Q: What is the target, and where does the binder sit?

A: It is the large ribosomal subunit protein uL24 from Neorickettsia. An 89-residue helical minibinder is modelled against several of its strands and the neighbouring loops. All structures and outcomes here are computed predictions, with no experiment behind them.

Q: Here is the target sequence: MKRIVSGDQVKVISGNEAGKVGVVRKVLYSSVGRRKEVYVIVSDVNVRRFVKKTQAGKKFDAKSYPIAVSNVALLAGDGFVSKVGFKLKDGTKKRIFKRTAEFV

And here is the starting binder, our initial reference: NIAWFKNFIKRLKKKVESGKMSPKRLEEIFKNLFELLRTLKKQYKGLLDVDKDAKKKIKEVNKLLKMAKKLEKFFKKLSKKRKHKHHHH

Co-folded model of the target and the binder:
């Protein structure tokens, strides 16, 4: 069961990007090397410039780079961070904010 | 981010109007909302040299700050009215 999904509003709680907020754009699952890791791409967070080479020359662009999912926390409707819980609704397991018991 | 904060302010307005949530709890939420918005503005200012849309995003955050301040003034006015009524009764 996934705790953080695309579309979630999150706050970065640790690392160099701590304090920043954004919307999860993509969740990346990796088992490269000896570690199984979950990363997220969060809009407006961990933004880096990169150079594209085109037929017309160099072009500068920017994108959000992955951060570990452990570095983010879901923002509840009152703007405070919350852990994710699960509750059955109509026979289907749905995410809830543990702190408030409201559905995500 | 901008849409989410618009919805946050909408949800907060309903809680203020209902009167069911304690003023102390609402004060905590307002403080948090302003901190998040100020942080978001600083976050977008840090992106001015890399994100072509950063200026636009900063303008949207300023708009949200104005909306939040207007709602906070309304909340304080309502809180005084409820406190004044309670004091006289």
């Amino acid at each position: 069961m996934k705790r953080i999904v695309s579309g979630d509003q999150v706050k970065v709680i640790s690392g160099n990007e701590a304090g920043k907020v954004g919307v999860v754009r993509k969740v990346l699952y990796s088992s490269v090397g000896r570690r199984k890791e979950v990363y997220v791409i969060v809009s407006d967070v961990n933004v880096r410039r990169f150079v594209k080479k085109t037929q017309a020359g160099k072009k500068f662009d920017a994108k959000s780079y992955p951060i570990a999912v452990s570095n983010v926390a879901l923002l509840a409707g009152d703007g405070f961070v919350s852990k994710v819980g699960f509750k059955l609704k109509d026979g289907t397991k749905k995410r809830i904010f543990k702190r408030t018991a409201e559905f995500v | 981010n901008i849409a989410w904060f618009k919805n946050f302010i909408k949800r907060l307005k309903k809680k203020v109007e209902s009167g069911k949530m304690s003023p102390k709890r609402l004060e905590e939420i307002f403080k948090n909302l302003f901190e998040l918005l100020r942080t978001l503005k600083k976050q977008y200012k840090g992106l001015l040299d890399v994100d072509k849309d950063a200026k636009k995003k900063i303008k949207e955050v300023n708009k949200l700050l104005k909306m939040a301040k207007k709602l906070e003034k309304f909340f304080k006015k309502l809180s005084k009215k409820r406190k004044h009524k309670h004091h006289h009764h």

How do they meet?

A: The binder's first two helices lie against the target loop from Gly77 to Phe80. The second continues past target Lys20, Val21 and Asp44, and the binder loop after it reaches target Arg49. Each trial is built on the reference, meaning the best design so far, and compared with it.

Q: What does p.Ile29Lys/p.Leu47Phe/p.Lys57Tyr do?

A: It is expected to reduce affinity greatly. Binder Lys29 gains a salt bridge to target Asp78, but binder Arg25 loses its own. Binder Phe47 keeps leucine's contacts, while Tyr57 gives up the salt bridge to target Asp44. The lost charge pairs may matter, though no edit is isolated.

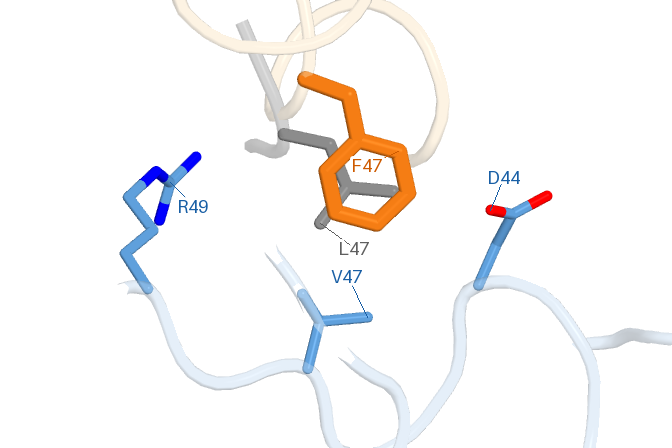
The p.Leu47Phe edit, with the old side chain gray, the new one orange, and target Asp44, Val47 and Arg49 blue. In every panel, a dashed line is a polar contact in that particular model; a bond that most other predictions lack is treated as absent in the text.

Q: What about p.Asp49Glu?

A: The ranking is essentially unchanged, and the reference stays. Either loop residue hydrogen-bonds to target Arg49 through its backbone, which plausibly makes side-chain length unimportant.

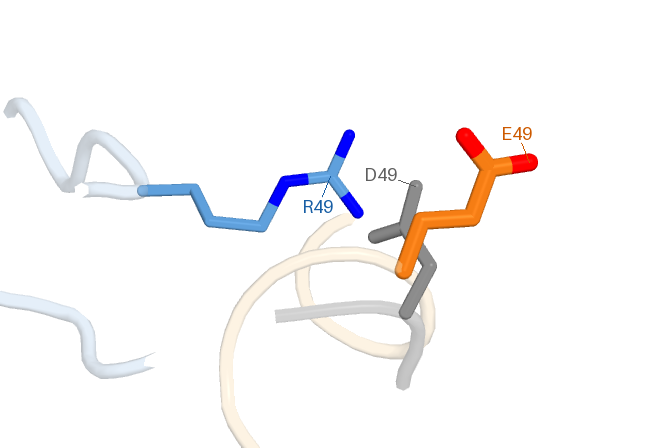
The p.Asp49Glu edit beside target Arg49.

Q: How does p.Arg25Tyr/p.Gly46Asn/p.Leu47Lys fare?

A: It ranks higher and becomes the reference. In the binder's second helix, Tyr25 replaces a salt bridge to target Asp78 with a hydrogen bond and packing, and removes a positive charge near target Arg99. Binder Asn46 adds a backbone hydrogen bond to target Arg49, which also gains a salt bridge from binder Asp49. Binder Lys47 pairs with target Asp44 while still touching target Val47. Better charge matching is a plausible reason, but the credit belongs to the set.

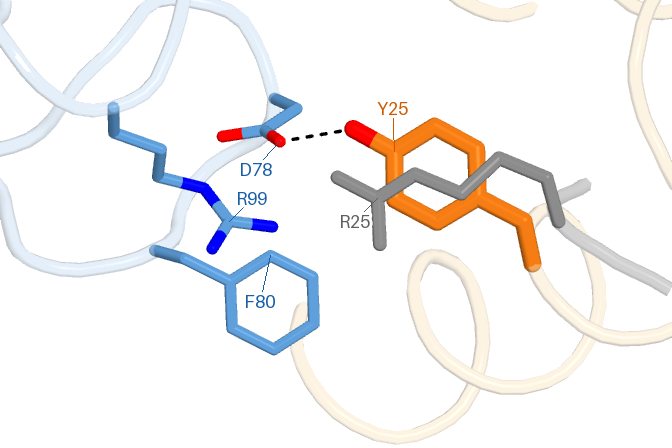
The p.Arg25Tyr edit with target Asp78, Phe80 and Arg99.

Q: And p.Phe8Trp/p.Leu40Tyr/p.Gln43Leu?

A: This is computed to be strongly unfavorable. Binder Trp8 and Tyr40 add hydrogen bonds to target Gly77 and Gln9, respectively. However, leucine cannot reproduce binder Gln43's hydrogen bonds to the target backbone at Val21 and Asp44, and binder Arg11 loses its bond to Gly77. The new bonds apparently do not compensate.

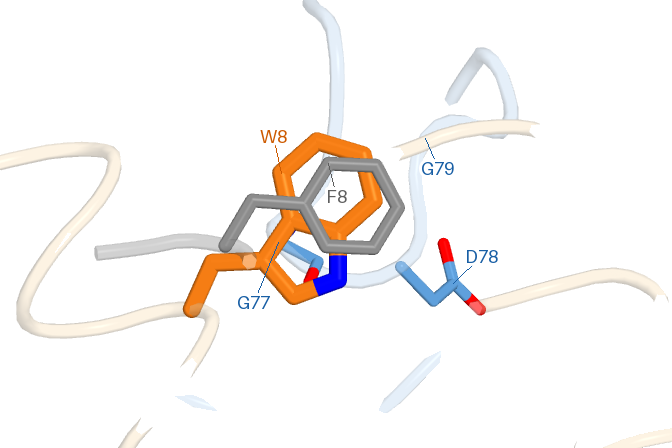
The p.Phe8Trp edit against target Gly77, Asp78 and Gly79.

Q: What comes of p.Arg11Asn/p.Tyr25Gln/p.Lys47Phe?

A: It ranks lower. The shorter binder residues Asn11 and Gln25 lose their hold on target Gly77 and Asp78. Binder Phe47 rests against target Asp44, Val47 and Arg49 but cannot form lysine's salt bridge. Any of these losses could contribute.

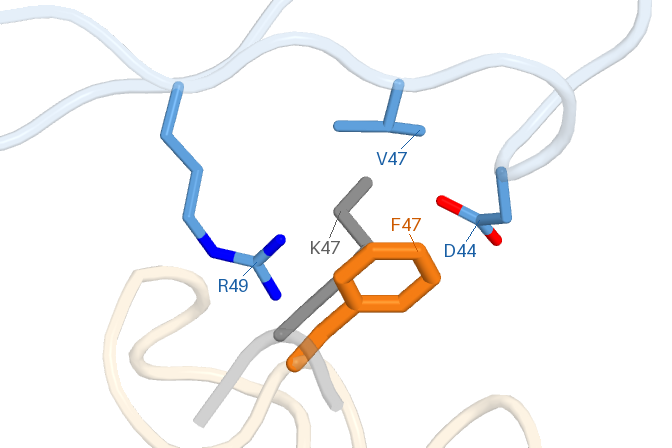
The p.Lys47Phe edit among target Asp44, Val47 and Arg49.

Q: What is predicted for p.Asn32Leu?

A: The edit is expected to reduce affinity sharply. Binder Asn32, in the second helix, hydrogen-bonds to the backbone of target Gly79 and lies against Phe80. The variant cannot be placed reliably, so its contacts are unknown. Leucine is similar in size but lacks the amide, suggesting that the hydrogen bond matters.

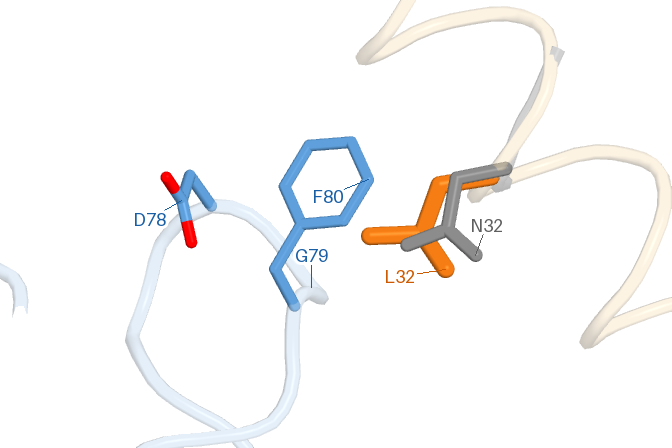
The p.Asn32Leu variant laid onto the reference pose, with target Asp78, Gly79 and Phe80.

Q: How about p.Asn1Met?

A: This edit is expected to enhance affinity and is carried forward. At the binder's N terminus, asparagine hydrogen-bonds to target Gln9 and touches Gly22. Methionine gives up that bond but spreads across target Gln9, Val21, Gly22 and Val23. Its longer, flexible side chain probably suits this largely nonpolar strand surface.

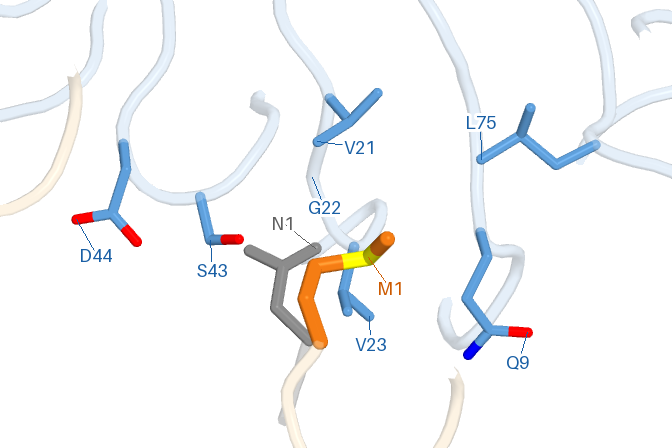
The p.Asn1Met edit near target Gln9, Val21, Gly22 and Val23.

Q: Where does p.Arg11Ala/p.Ile29Met/p.Leu36Ile rank?

A: Far lower than the reference. Binder Ala11 loses arginine's packing and hydrogen bond at the backbone of target Gly77. Binder Met29 sits more firmly against target Asp78 and Phe80, and position 36 shifts from target Lys11 to Val21. Losing Arg11 is a plausible cause, though it cannot be separated from the other edits.

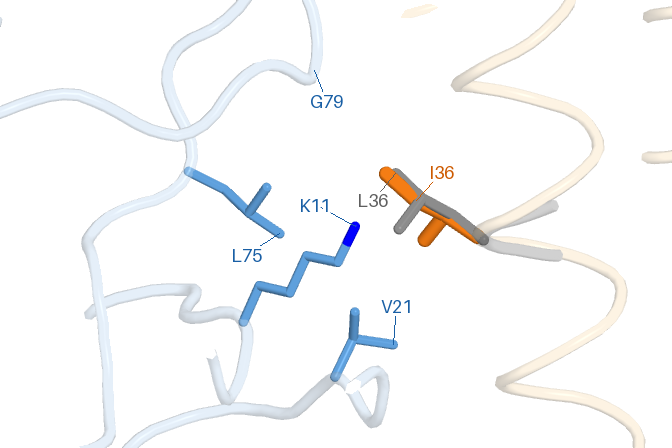
The p.Leu36Ile edit with target Lys11, Val21, Leu75 and Gly79.

Q: What does p.Leu40Phe do?

A: It is computed to be unfavorable. Both side chains reach from the second helix to target Val21, and the variant even gains contacts elsewhere, so the contacts do not explain the drop.

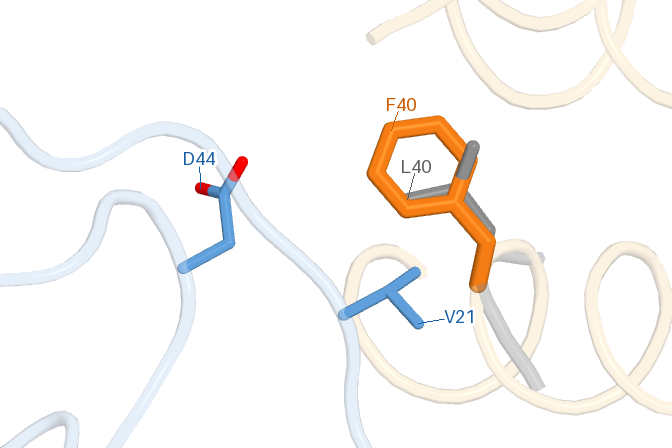
The p.Leu40Phe edit beside target Val21 and Asp44.

Q: And p.Met67Lys?

A: Predicted affinity stays about level, and the edit is not kept. Neither residue, in the binder's third helix, makes a lasting contact with the target.

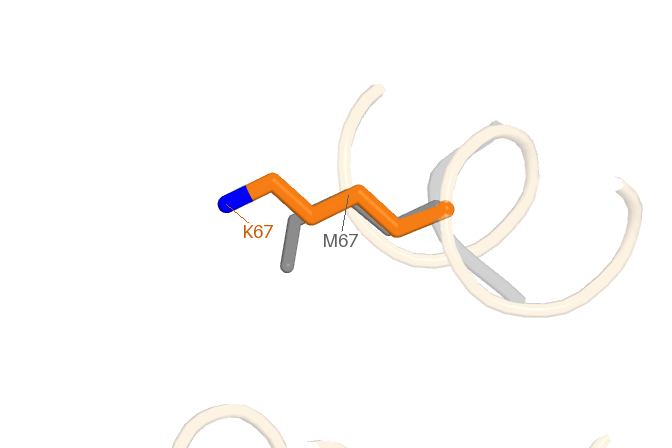
The p.Met67Lys edit, with no target residue near enough to draw.

Q: How does p.Phe8Leu compare?

A: It ranks about the same, so the reference keeps Phe8. In the first helix, leucine retains contact with target Asp78 but not Gly79, which binder Trp4 now touches. The ring at position 8 seems dispensable.

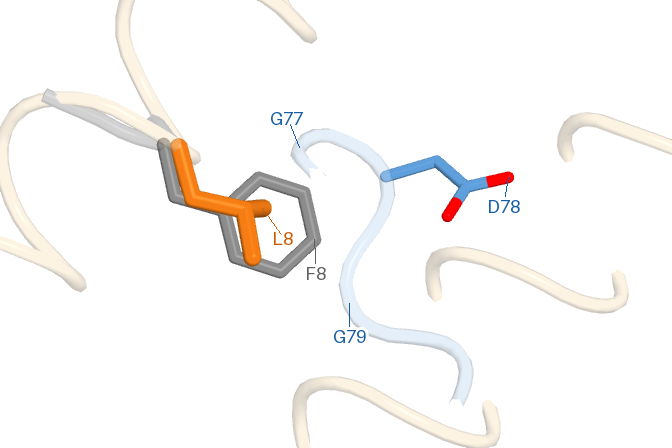
The p.Phe8Leu edit next to target Gly77, Asp78 and Gly79.

Q: What happens with p.Tyr25Phe/p.Lys47Phe/p.Asp49Gln?

A: Together they are expected to reduce affinity greatly. Without the hydroxyl, binder Phe25 loses the hydrogen bond to target Asp78 and leans on Phe80 instead. Binder Phe47 and Gln49 give up the salt bridges to target Asp44 and Arg49, respectively. Nonpolar contact appears a poor substitute for polar partners at these charged residues.

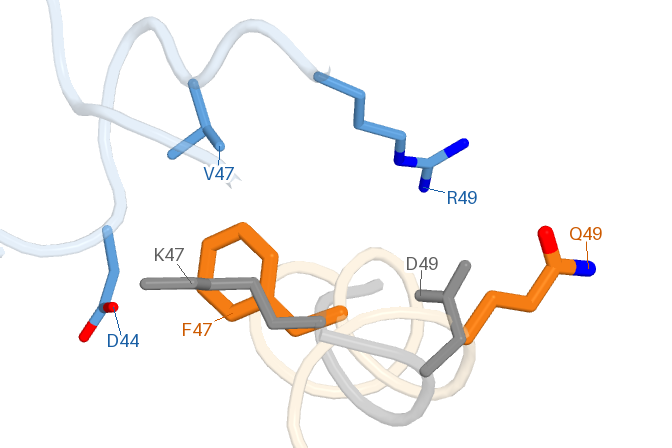
The p.Lys47Phe/p.Asp49Gln edits with target Asp44, Val47 and Arg49.

Q: What about p.Tyr44His/p.Asp49Ser/p.Val50Glu?

A: That trial ranks lower. Binder His44 only grazes target Asp44, where tyrosine sits snugly. The salt bridge to target Arg49 passes from binder position 49 to Glu50, which lacks valine's contacts with target Phe60 and Asp61. Since a charge pair survives, the cost may lie in its geometry or in the lost packing.

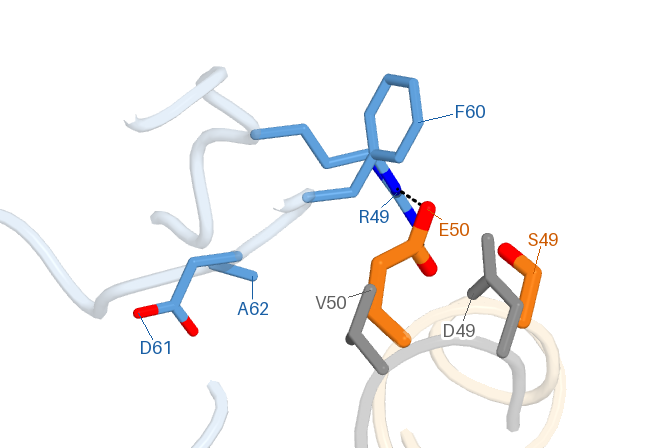
The p.Asp49Ser/p.Val50Glu edits near target Arg49, Phe60, Asp61 and Ala62.

Q: How does p.Asn32Phe/p.Gln43Thr/p.Lys47Tyr fare?

A: The combination is computed to be highly unfavorable, and no trustworthy arrangement of the complex emerges. It replaces binder Asn32 and Gln43, which bond to the target backbone, and Lys47, which pairs with target Asp44. Losing those anchors is a likely explanation.

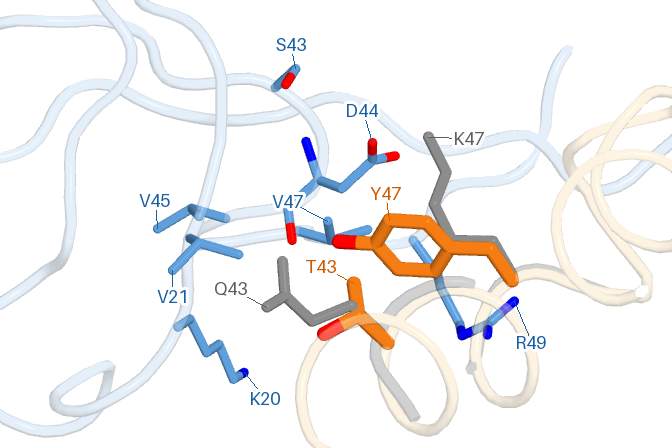
The p.Gln43Thr/p.Lys47Tyr edits laid onto the reference pose, near target Lys20, Val21, Asp44 and Val47.

Q: What is the effect of p.Glu28Trp?

A: It is computed to be roughly neutral and is not adopted. Glutamate and tryptophan alike only brush target Phe80, suggesting that this second-helix position is peripheral.

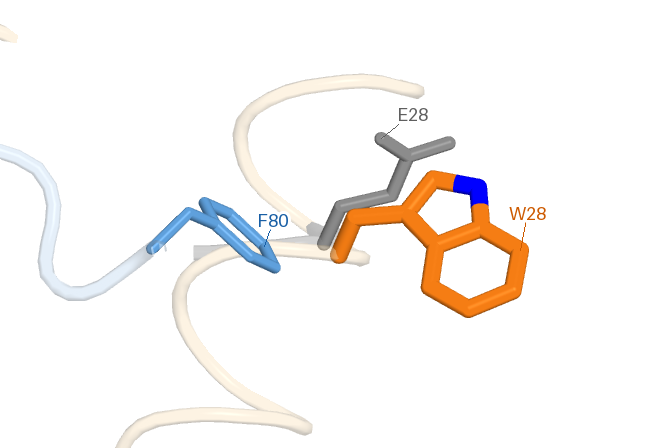
The p.Glu28Trp edit beside target Phe80.

Q: And p.Trp4Tyr/p.Phe8Gln/p.Gln43Tyr?

A: The variant ranks much lower, with a placement too uncertain to read. In the reference, binder Trp4 covers target Gln9 and Leu75, binder Phe8 lies on target Asp78 and Gly79, and binder Gln43 bonds to the target backbone. Disturbed packing, lost hydrogen bonds or both could be responsible.

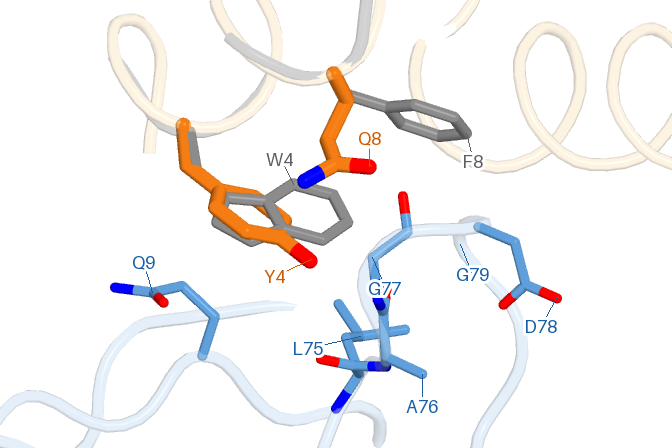
The p.Trp4Tyr/p.Phe8Gln edits laid onto the reference pose, with target Gln9 and Leu75 through Gly79.

Q: What does p.Leu36Glu give?

A: It is expected to reduce affinity severely. Binder Leu36, midway along the second helix, rests against target Lys11. Glutamate might seem a natural partner for lysine, yet the variant has no dependable modelled fit. Perhaps burying a charge near target Val21 and Leu75 costs more than a salt bridge could repay.

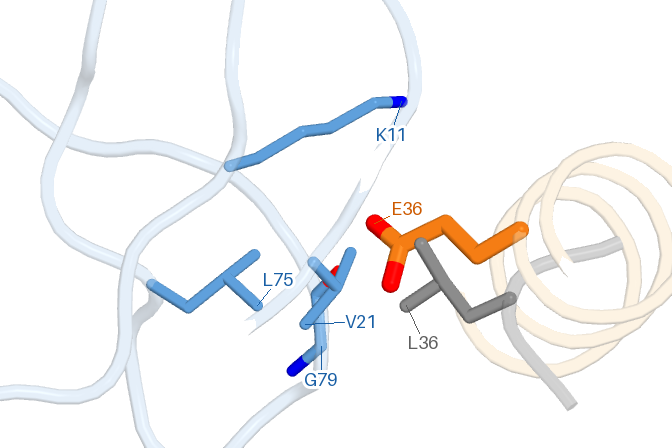
The p.Leu36Glu edit among target Lys11, Val21, Leu75 and Gly79.

Q: How about p.Met1Gln/p.Phe8Leu/p.Glu28Arg?

A: The ranking hardly moves, and the reference stands. Binder Gln1 covers target Val21, Gly22 and Val23 as methionine does, and hydrogen-bonds to target Gln9 and the Gly22 backbone. Binder Leu8 still touches target Asp78, and binder Arg28 only skims target Phe80. Reach may therefore matter more than hydrophobicity at position 1.

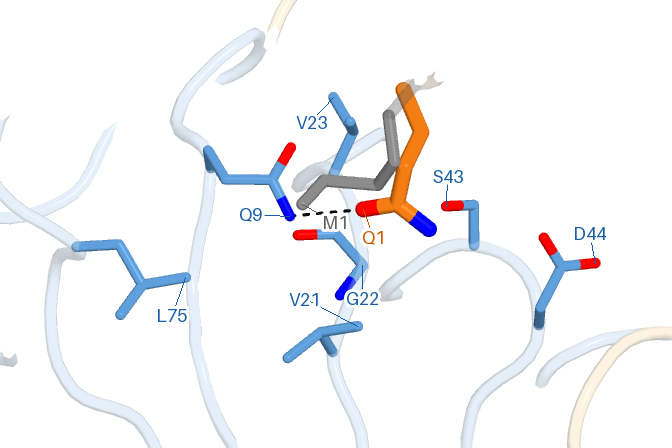
The p.Met1Gln edit near target Gln9, Val21, Gly22 and Val23.

Q: Which design is best overall?

A: The one carrying p.Asn1Met/p.Arg25Tyr/p.Gly46Asn/p.Leu47Lys. It ranks far higher than the start, and its interface is predicted with confidence.

Its sequence is: MIAWFKNFIKRLKKKVESGKMSPKYLEEIFKNLFELLRTLKKQYKNKLDVDKDAKKKIKEVNKLLKMAKKLEKFFKKLSKKRKHKHHHH

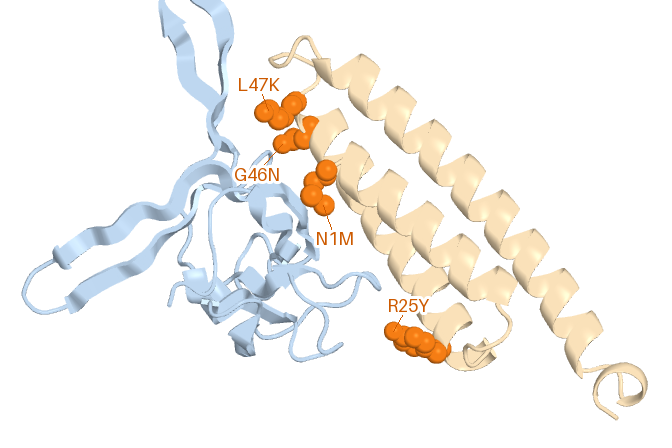
The whole complex, with the target pale blue, the binder pale orange and the side chains that differ from the start as orange spheres.

Q: What does this target want from a binder?

A: Single edits give the clearest evidence. On the binder, the predictions favor Asn32 bonding to the backbone of target Gly79, nonpolar leucine over glutamate at 36, leucine over phenylalanine at 40, and a long side chain at 1 spanning target Val21 to Val23.

Grouped edits suggest, less certainly, a preference for well-matched polar partners: binder Arg11 and Gln43 for the target backbone, and binder Tyr25, Lys47 and Asp49 for target Asp78, Asp44 and Arg49, respectively. Binder Trp4 and Val50 supply packing, while positions 28 and 67 tolerate the changes tried and position 8 accepts leucine.

The predictions argue against trading those polar anchors for hydrophobic bulk. Every variant with an aromatic residue at binder position 47 ranks lower, though always alongside other edits, and extra contacts alone do not ensure better predicted affinity.